A site that mixes exposed hydrophobic side chains with charges of both signs poses a chemical problem: a binder must cover the nonpolar surface without stranding charged groups away from water. The target here, an RNA polymerase sigma-70 region 4 domain-containing protein from Bacillaceae, presented such a site, largely helical, to an antibody Fv. All structures and binding effects below were inferred by computation, and none was observed experimentally.

Target sequence: MYDKEAKIRRYSTRYHSLGTSLGVRRLLRDYHTLKERRYDGDYVACDVLTDLEMAISLACLTTRQRQTLALIYIKDLTQKTAAEQLGLRQDTISRHEKAAIQKVAAVYQYWTEIGEGY

Starting design: VH: QVQLVQSGAEVKKPGASVKVSCKASGYTFTSPNYNWVRQAPRQGLEWMGMIDFVDDEIRYAQKFKDRVTMTRDTSTSTVYMELSSLRSEDTAVYYCARPDYIKRYNKLIDYWGQGTLVTVSS VL: DIVMTQTPLSLSVTPGQPASISCRSSESLLFWLNFNQLYWYLHKPGQPPQLLIYLASYRASGVPDRFSGSGSGTDFTLKISRVEAEDVGVYYCMQEFDDTRTFGGGTKVEIK

Folding the sequences together gives this model.
């Protein structure tokens, strides 16, 4: 028997505080796991991922911020390796990642302010 | 619902400036970004720039960056676009727009102002 | 600078028939594995532009399911499965990849 309410409670417990950089970073680190659960028909994982994908779209990330997030969280590279691929210093990559995550978190904070469920 | 209401039509001489306002009403003013788009007669849509509310970053299209200034006033829920050194080819309808996300439907929507006609003539 | 090229420039369609509009970018618009920074707009006379499709293939709120977007990388297509009189206007693709936004030249759709 599928227990949708228990699954909602588990996701809500793990992915609270998405209006913060820590919350967004946790969600991004779980991105591939959530994709696999979406492929396997986990409806709550689908909703979590859809919201994340929309938050990234609305965050108005710069080209470097987008490239940085993709290299670190899609390609699973370290900051050092991502910096090498982009021809940048590692501290520059660290600043891009931090700024990108803050912009994504700001979208979740905006959703909280307008009452859209965060 | 969010509504974007723009200032009225303007007639300007070449060399002057115009400042178009876009006032948000409804639930909230704050949105991730506001965009300005124009359309000259018998021309296509042309993006002019945007103001990003996360870090107040402003991005201008290369064509306009020396003549356009975008600002906001959170106390009045208004964004502004000012275009200077006007020429006859700046005659156009100017639109403000902002995206939003309707979570219950997992769908994106745009809100657009009604448009502001700016006519530049001698 | 990313150049957006639309074809055709105009289209005359019998009501109820399908229509297809092509958009090509000079550089890939792919961000994530599935995210193409490509949007489709309809601009009807006397109205502000209306978002139809975002991220190449997602329908915006309120957009009928006869509209669909497809493509990835540099080649994108908007299809209307059955054109209706209310679909008349100029269709634009737009990119959001290179820190700016750029519209294509537009495709005028008319009913004959």
């Amino acid at each position: 028997m599928y227990d949708k309410e228990a699954k909602i409670r588990r996701y809500s417990t793990r992915y609270h505080s998405l209006g913060t950089s820590l919350g967004v970073r946790r969600l991004l680190r779980d991105y591939h796991t959530l994709k696999e659960r979406r492929y396997d028909g986990d409806y709550v994982a689908c909703d979590v991922l859809t919201d994340l994908e929309m938050a990234i779209s609305l965050a108005c990330l710069t080209t470097r911020q987008r490239q940085t997030l993709a290299l670190i969280y899609i390609k699973d590279l370290t900051q050092k390796t991502a910096a090498e691929q982009l021809g940048l210093r590692q501290d520059t990559i660290s600043r891009h990642e931090k700024a990108a995550i803050q912009k994504v978190a700001a979208v979740y904070q905006y959703w909280t302010e307008i009452g859209e469920g965060y | 619902q969010v509504q974007l209401v723009q200032s009225g039509a303007e007639v300007k001489k070449p060399g002057a400036s115009v400042k178009v306002s876009c006032k948000a009403s409804g639930y909230t003013f704050t949105s991730p970004n506001y965009n300005w788009v124009r359309q000259a007669p018998r021309q296509g849509l042309e993006w002019m720039g945007m103001i990003d509310f996360v870090d107040d970053e402003i991005r201008y299209a290369q064509k306009f960056k020396d003549r356009v200034t975008m600002t906001r006033d959170t106390s009045t829920s208004t964004v502004y676009m000012e275009l200077s050194s006007l020429r006859s080819e700046d005659t156009a309808v100017y639109y403000c727009a902002r995206p939003d996300y309707i979570k219950r439907y997992n769908k994106l929507i745009d809100y657009w102002g009604q448009g502001t006609l700016v006519t530049v003539s001698s | 600078d990313i150049v957006m090229t639309q074809t055709p420039l105009s289209l005359s369609v019998t009501p109820g028939q399908p229509a297809s509009i092509s958009c090509r970018s000079s550089e890939s618009l792919l961000f994530w594995l599935n995210f193409n920074q490509l949007y489709w707009y309809l601009h009807k006379p006397g109205q502000p532009p209306q978002l139809l499709i975002y991220l190449a293939s997602y329908r915006a709120s309120g957009v009928p399911d006869r509209f669909s977007g497809s493509g990835s990388g540099t080649d994108f297509t908007l299809k209307i499965s059955r054109v209706e009189a209310e679909d008349v206007g100029v269709y634009y693709c737009m990119q959001e990849f290179d820190d700016t936004r750029t519209f294509g030249g537009g495709t005028k759709v008319e009913i004959k």

Binder residues carry H: for the heavy chain or L: for the light chain, and unprefixed residues are the target's. Numbering is sequential along each chain.

The first trial, H:Thr28 to Asn with H:Lys103 to Arg, left predicted binding essentially unchanged. H:Asn28 lay against Ile114 as the threonine had. The lysine had rested against Asp51, Glu116 and Tyr118; the arginine traded Glu116 for Trp111 and formed a salt bridge with Asp51, without net benefit. The starting sequence remained the working design.

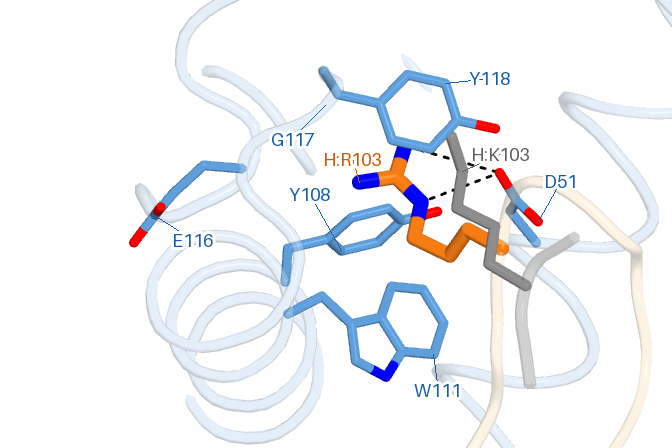
H:Lys103 to Arg near Asp51, Trp111 and Tyr118, with the old side chain gray, the new one orange and target residues blue. Throughout, dashed lines are the polar contacts of just the one model drawn; only those that persist from model to model count as bonds in the text.

The second trial combined H:Glu57 to Trp with H:Lys103 to Tyr and ranked worse. The tryptophan met Thr62 but forfeited a salt bridge to the target's Lys103, while the tyrosine only grazed Trp111 and Glu116. The binder shifted, and H:Asn33 and H:Met50 left Cys60. Aromatic rings apparently could not compensate for removing the two charges.

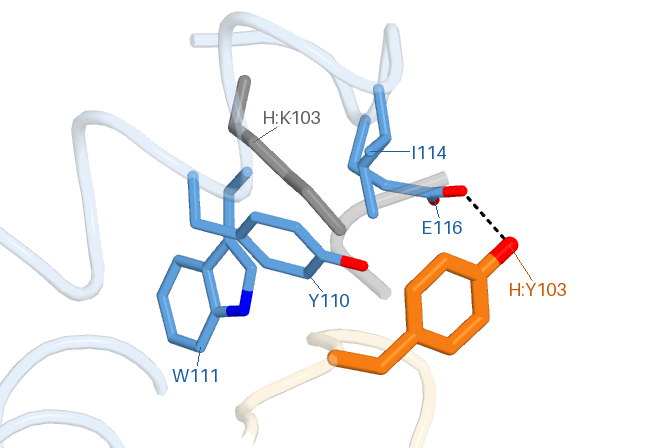
H:Lys103 to Tyr near Trp111 and Glu116, with the old binder superimposed on the new pose.

In the third trial, L:Phe35 to Met and L:Phe97 to Ile were predicted to be harmless but no improvement, and were not kept. Methionine preserved the contact with Glu53 and added Ser57. L:Ile97 retained the hydrogen bond to Arg66, which came from the binder's backbone and so probably depended little on the side chain.

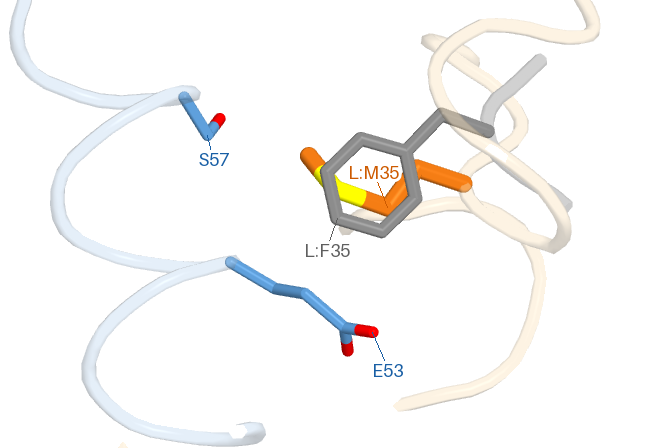
L:Phe35 to Met beside Glu53 and Ser57.

The fourth trial paired H:Lys103 to Arg with L:Phe31 to Asp, and predicted binding was greatly improved. The arginine added a salt bridge to Asp51, contacts with Tyr108 and Trp111, and backbone-mediated hydrogen bonds to Glu116. Its flat, charged guanidinium group plausibly suited an acid surrounded by aromatic rings. L:Asp31 gave up the phenylalanine's contacts with Ile56 and Arg66 and sat near the like charge of Glu53, hardly an obvious advantage, although L:Leu33 now reached Leu52. Since the same arginine had brought no net gain in the first trial, it could not be credited alone. Both replacements entered the working design.

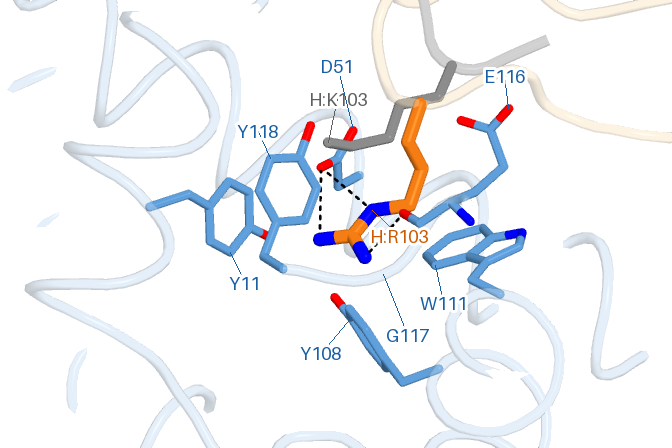
H:Lys103 to Arg among Asp51, Tyr108, Trp111, Glu116 and Tyr118.

With H:Asn33 to Trp and H:Arg103 to His, the fifth trial gave a variant less likely to bind, by the model. The tryptophan touched Ala59 and Cys60 but lacked the asparagine's hydrogen bond to the Leu58 backbone. Histidine, shorter than arginine and mostly neutral, offered Asp51 a hydrogen bond in place of the salt bridge and no longer reached Tyr108. The pose also moved.

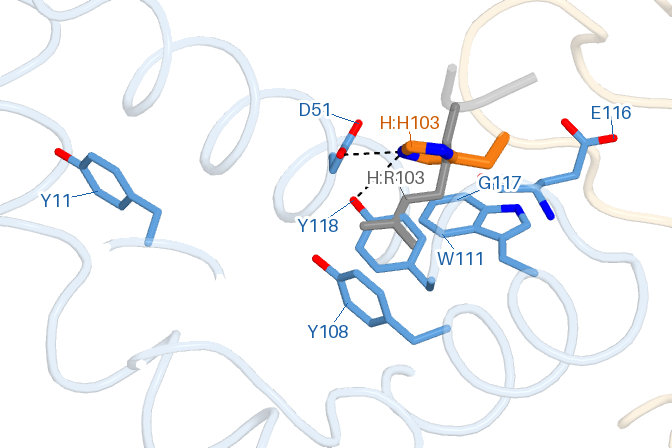
H:Arg103 to His near Asp51, Tyr108, Trp111 and Glu116.

H:Pro32 to Met and L:Asp31 to Asn, in the sixth trial, reduced predicted binding. Proline had nestled against Leu58, Val107 and Tyr110, whereas methionine found no lasting partner, and the binder repositioned. L:Asn31 removed the charge near Glu53 and hydrogen-bonded to Ser57, so the lost proline contacts seemed the likelier cause.

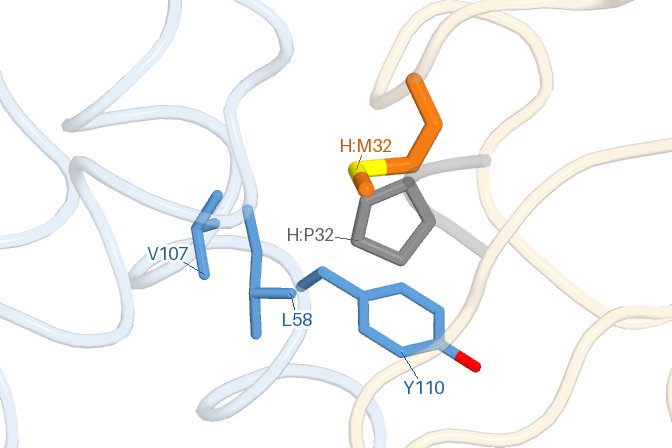
H:Pro32 to Met beside Leu58, Val107 and Tyr110.

The seventh trial introduced H:Val54 to Tyr and L:Phe35 to Trp, which together were expected to hurt. The tyrosine kept valine's contact with Ala106 but lost the target's Lys103; the tryptophan kept Glu53 but lost Leu49 and Thr50. Both larger residues thus engaged less of the target, suggesting a poorer fit.

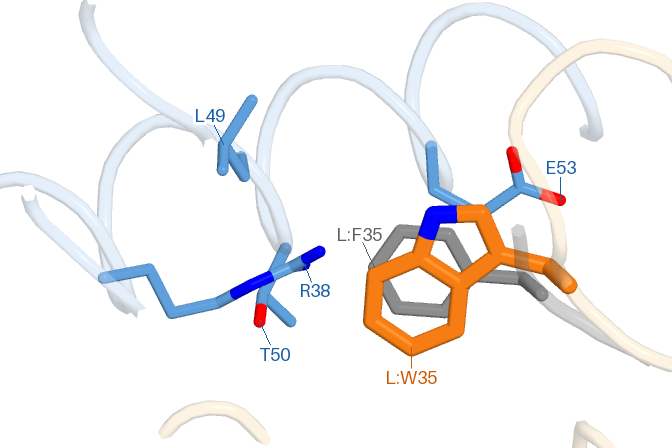
L:Phe35 to Trp near Arg38, Leu49, Thr50 and Glu53.

The eighth trial, H:Tyr101 to His with H:Arg104 to Met, ranked far worse. The tyrosine had hydrogen-bonded to Asp51 while lying against Met54 and Trp111, and the arginine had held Glu116 through a salt bridge and a backbone hydrogen bond. The variant could not be placed reliably on the target, so the loss of these interactions was only a plausible explanation.

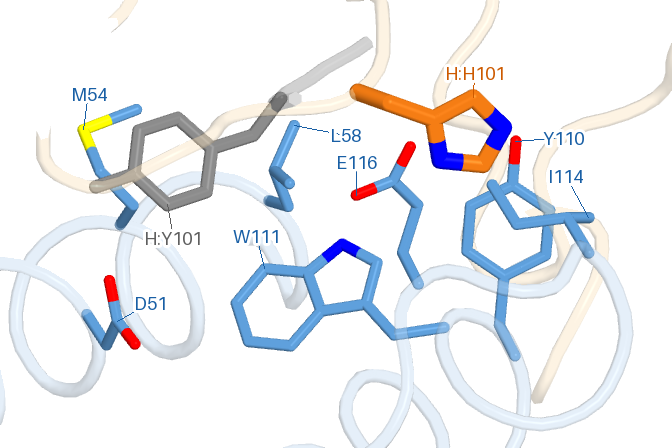
H:Tyr101 to His near Asp51, Met54 and Trp111, with the variant superimposed on the earlier design's pose.

In the ninth trial, H:Asp55 to Gln and L:Tyr39 to Thr were predicted to be harmful. Glutamine touched Ala99 and the target's Lys103 but could not maintain the aspartate's salt bridge to that lysine. The short threonine lost the tyrosine's hydrogen bond to Ser57. Either polar loss could have mattered.

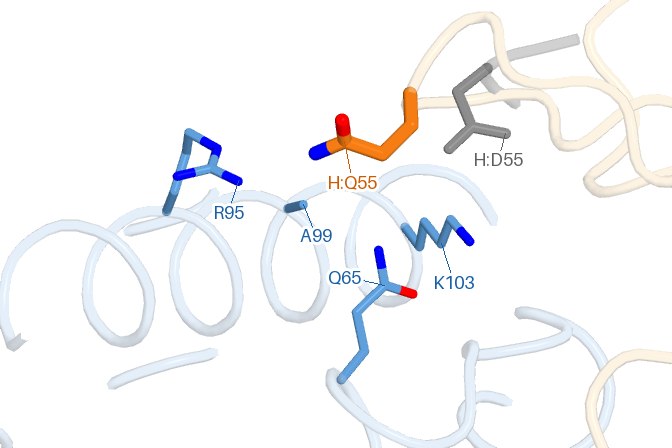
H:Asp55 to Gln near the target's Ala99 and Lys103.

The tenth trial changed H:Asp100 to Phe and H:Ile102 to Glu, and predicted binding improved. The phenylalanine exchanged a hydrogen bond to Tyr110 for contacts with Ile114 and Glu116, while position H:102 only brushed Glu116 before and after. Covering nonpolar surface at Ile114 may have outweighed the hydrogen bonds lost here and elsewhere, though neither replacement was tested alone. Both were carried into the working design.

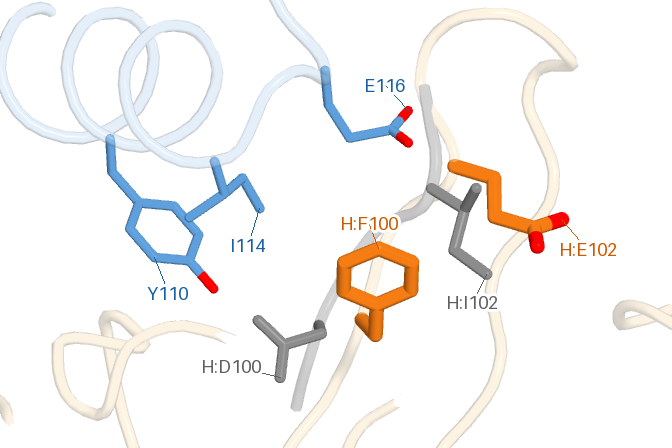
H:Asp100 to Phe and H:Ile102 to Glu beside Tyr110, Ile114 and Glu116.

H:Tyr105 to Lys with L:Leu33 to Phe, the eleventh trial, ranked worse than this updated design. The tyrosine had made only glancing contact with Lys4, and its replacement made none that persisted. The leucine had touched Tyr31, Leu52 and Glu53, with a backbone hydrogen bond to Arg38. Phenylalanine lay instead on Ile56, Leu69, Ala70 and Ile74, while L:Trp32 lost Ile56 and Leu69, suggesting that the neighboring rings competed for one patch.

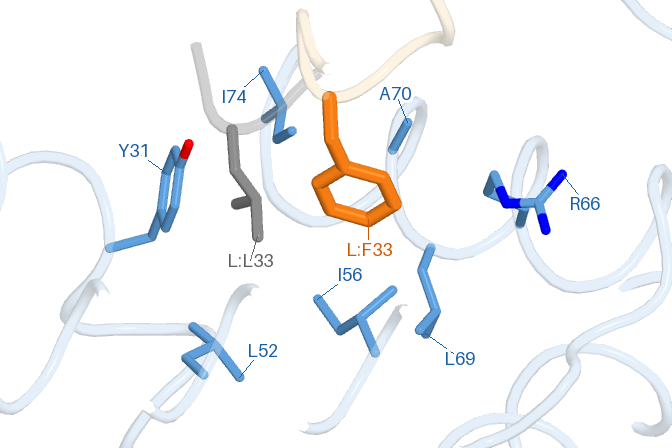
L:Leu33 to Phe with Tyr31, Leu52, Ile56, Leu69 and Ile74.

The twelfth trial, H:Arg104 to Lys with L:Asn34 to Ile, made binding less likely, by the model. In the working design both original residues only skimmed the target. The lysine gained contact with Tyr2 and a backbone hydrogen bond to Lys7, and the isoleucine stayed peripheral. These local contacts did not explain the decline, although elsewhere H:Arg59 lost its hydrogen bond to the Leu61 backbone and L:Leu33 left Tyr31.

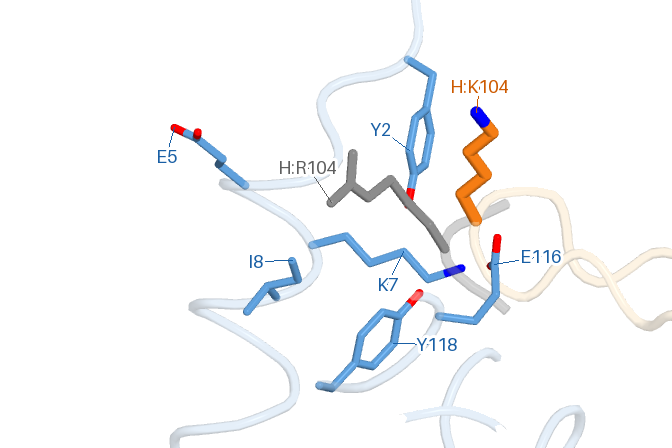
H:Arg104 to Lys near Tyr2, Lys7, Glu116 and Tyr118.

In the thirteenth trial, H:Pro99 to Ala and L:Gln37 to Leu sharply reduced predicted binding. Alanine scarcely reached Leu58, on which the proline had rested, and leucine could not reproduce the glutamine's hydrogen bond to Glu53. H:Pro32 also lost Leu58. Removing the proline ring may additionally have loosened the third heavy-chain binding loop, but the two replacements' effects could not be separated.

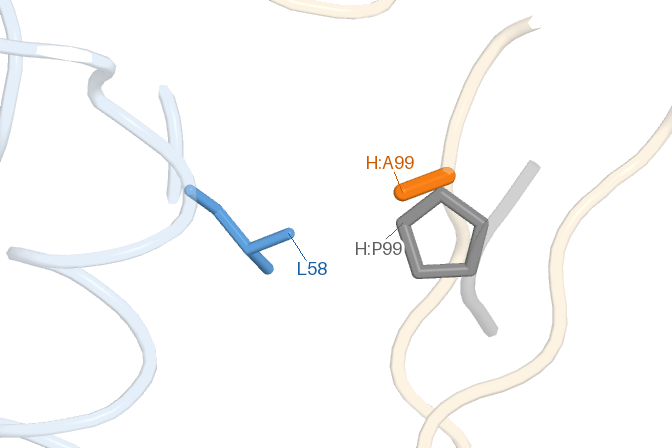
H:Pro99 to Ala beside Leu58.

The fourteenth trial joined H:Asn33 to Ser with L:Leu33 to Phe and ranked worse. Serine retained little of the asparagine's contact with Cys60. The phenylalanine again abandoned the leucine's partners for the patch around Ile56 and Leu69, and H:Tyr101 lost its hold on Asp51. This recurrence cast suspicion on L:Phe33 without isolating it.

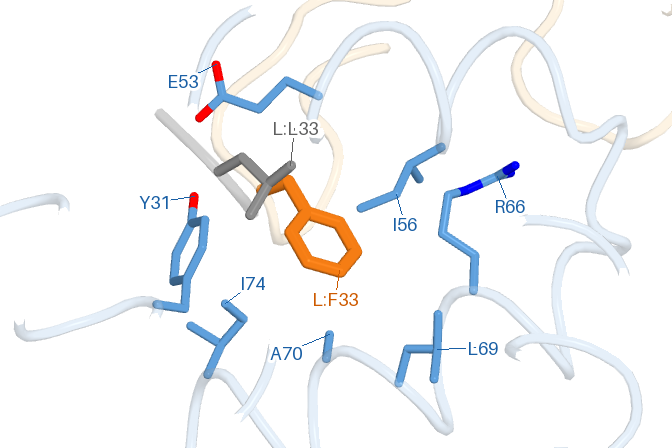
L:Leu33 to Phe with Tyr31, Glu53, Ile56, Leu69 and Ile74.

The best design overall was that of the tenth trial, carrying H:Asp100 to Phe, H:Ile102 to Glu, H:Lys103 to Arg and L:Phe31 to Asp. It ranked far better than the start, and its interface was predicted with confidence.

Final design: VH: QVQLVQSGAEVKKPGASVKVSCKASGYTFTSPNYNWVRQAPRQGLEWMGMIDFVDDEIRYAQKFKDRVTMTRDTSTSTVYMELSSLRSEDTAVYYCARPFYERRYNKLIDYWGQGTLVTVSS VL: DIVMTQTPLSLSVTPGQPASISCRSSESLLDWLNFNQLYWYLHKPGQPPQLLIYLASYRASGVPDRFSGSGSGTDFTLKISRVEAEDVGVYYCMQEFDDTRTFGGGTKVEIK

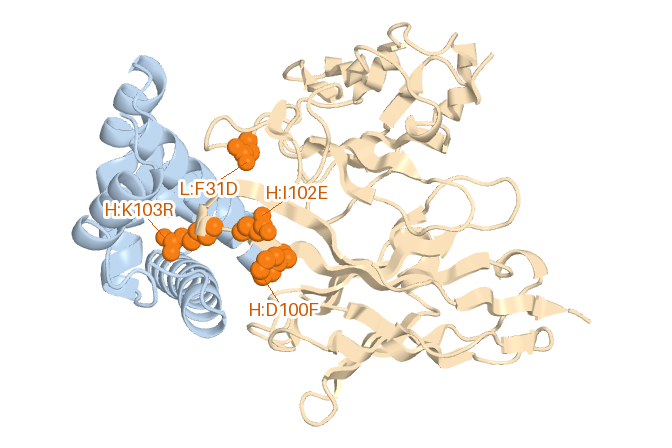
The whole final complex, with the target pale blue, the binder pale orange and side chains that differ from the start as orange spheres.

The predictions favored a binder that met Asp51 and its aromatic surroundings with side chains both polar and flat: arginine at H:103 and tyrosine at H:101. They also favored phenylalanine at H:100 against Ile114, compact prolines at H:32 and H:99 against Leu58, and acids at H:52, H:55 and H:57 around the target's Lys103. On the light chain, the preferred arrangement placed L:Trp32 on the Ile56 and Leu69 patch, L:Leu33 against Leu52, and a hydrogen-bonding glutamine at L:37 beside Glu53. L:Asp31 and H:Glu102 accompanied the gains without contacts that explained them.

Because replacements came in pairs, these preferences remained inferences. Within that limit, the predictions argued against removing the salt bridges or prolines, putting histidine or tyrosine at H:103, and adding aromatic bulk at H:33, H:54, L:33 or L:35, where smaller residues already fitted.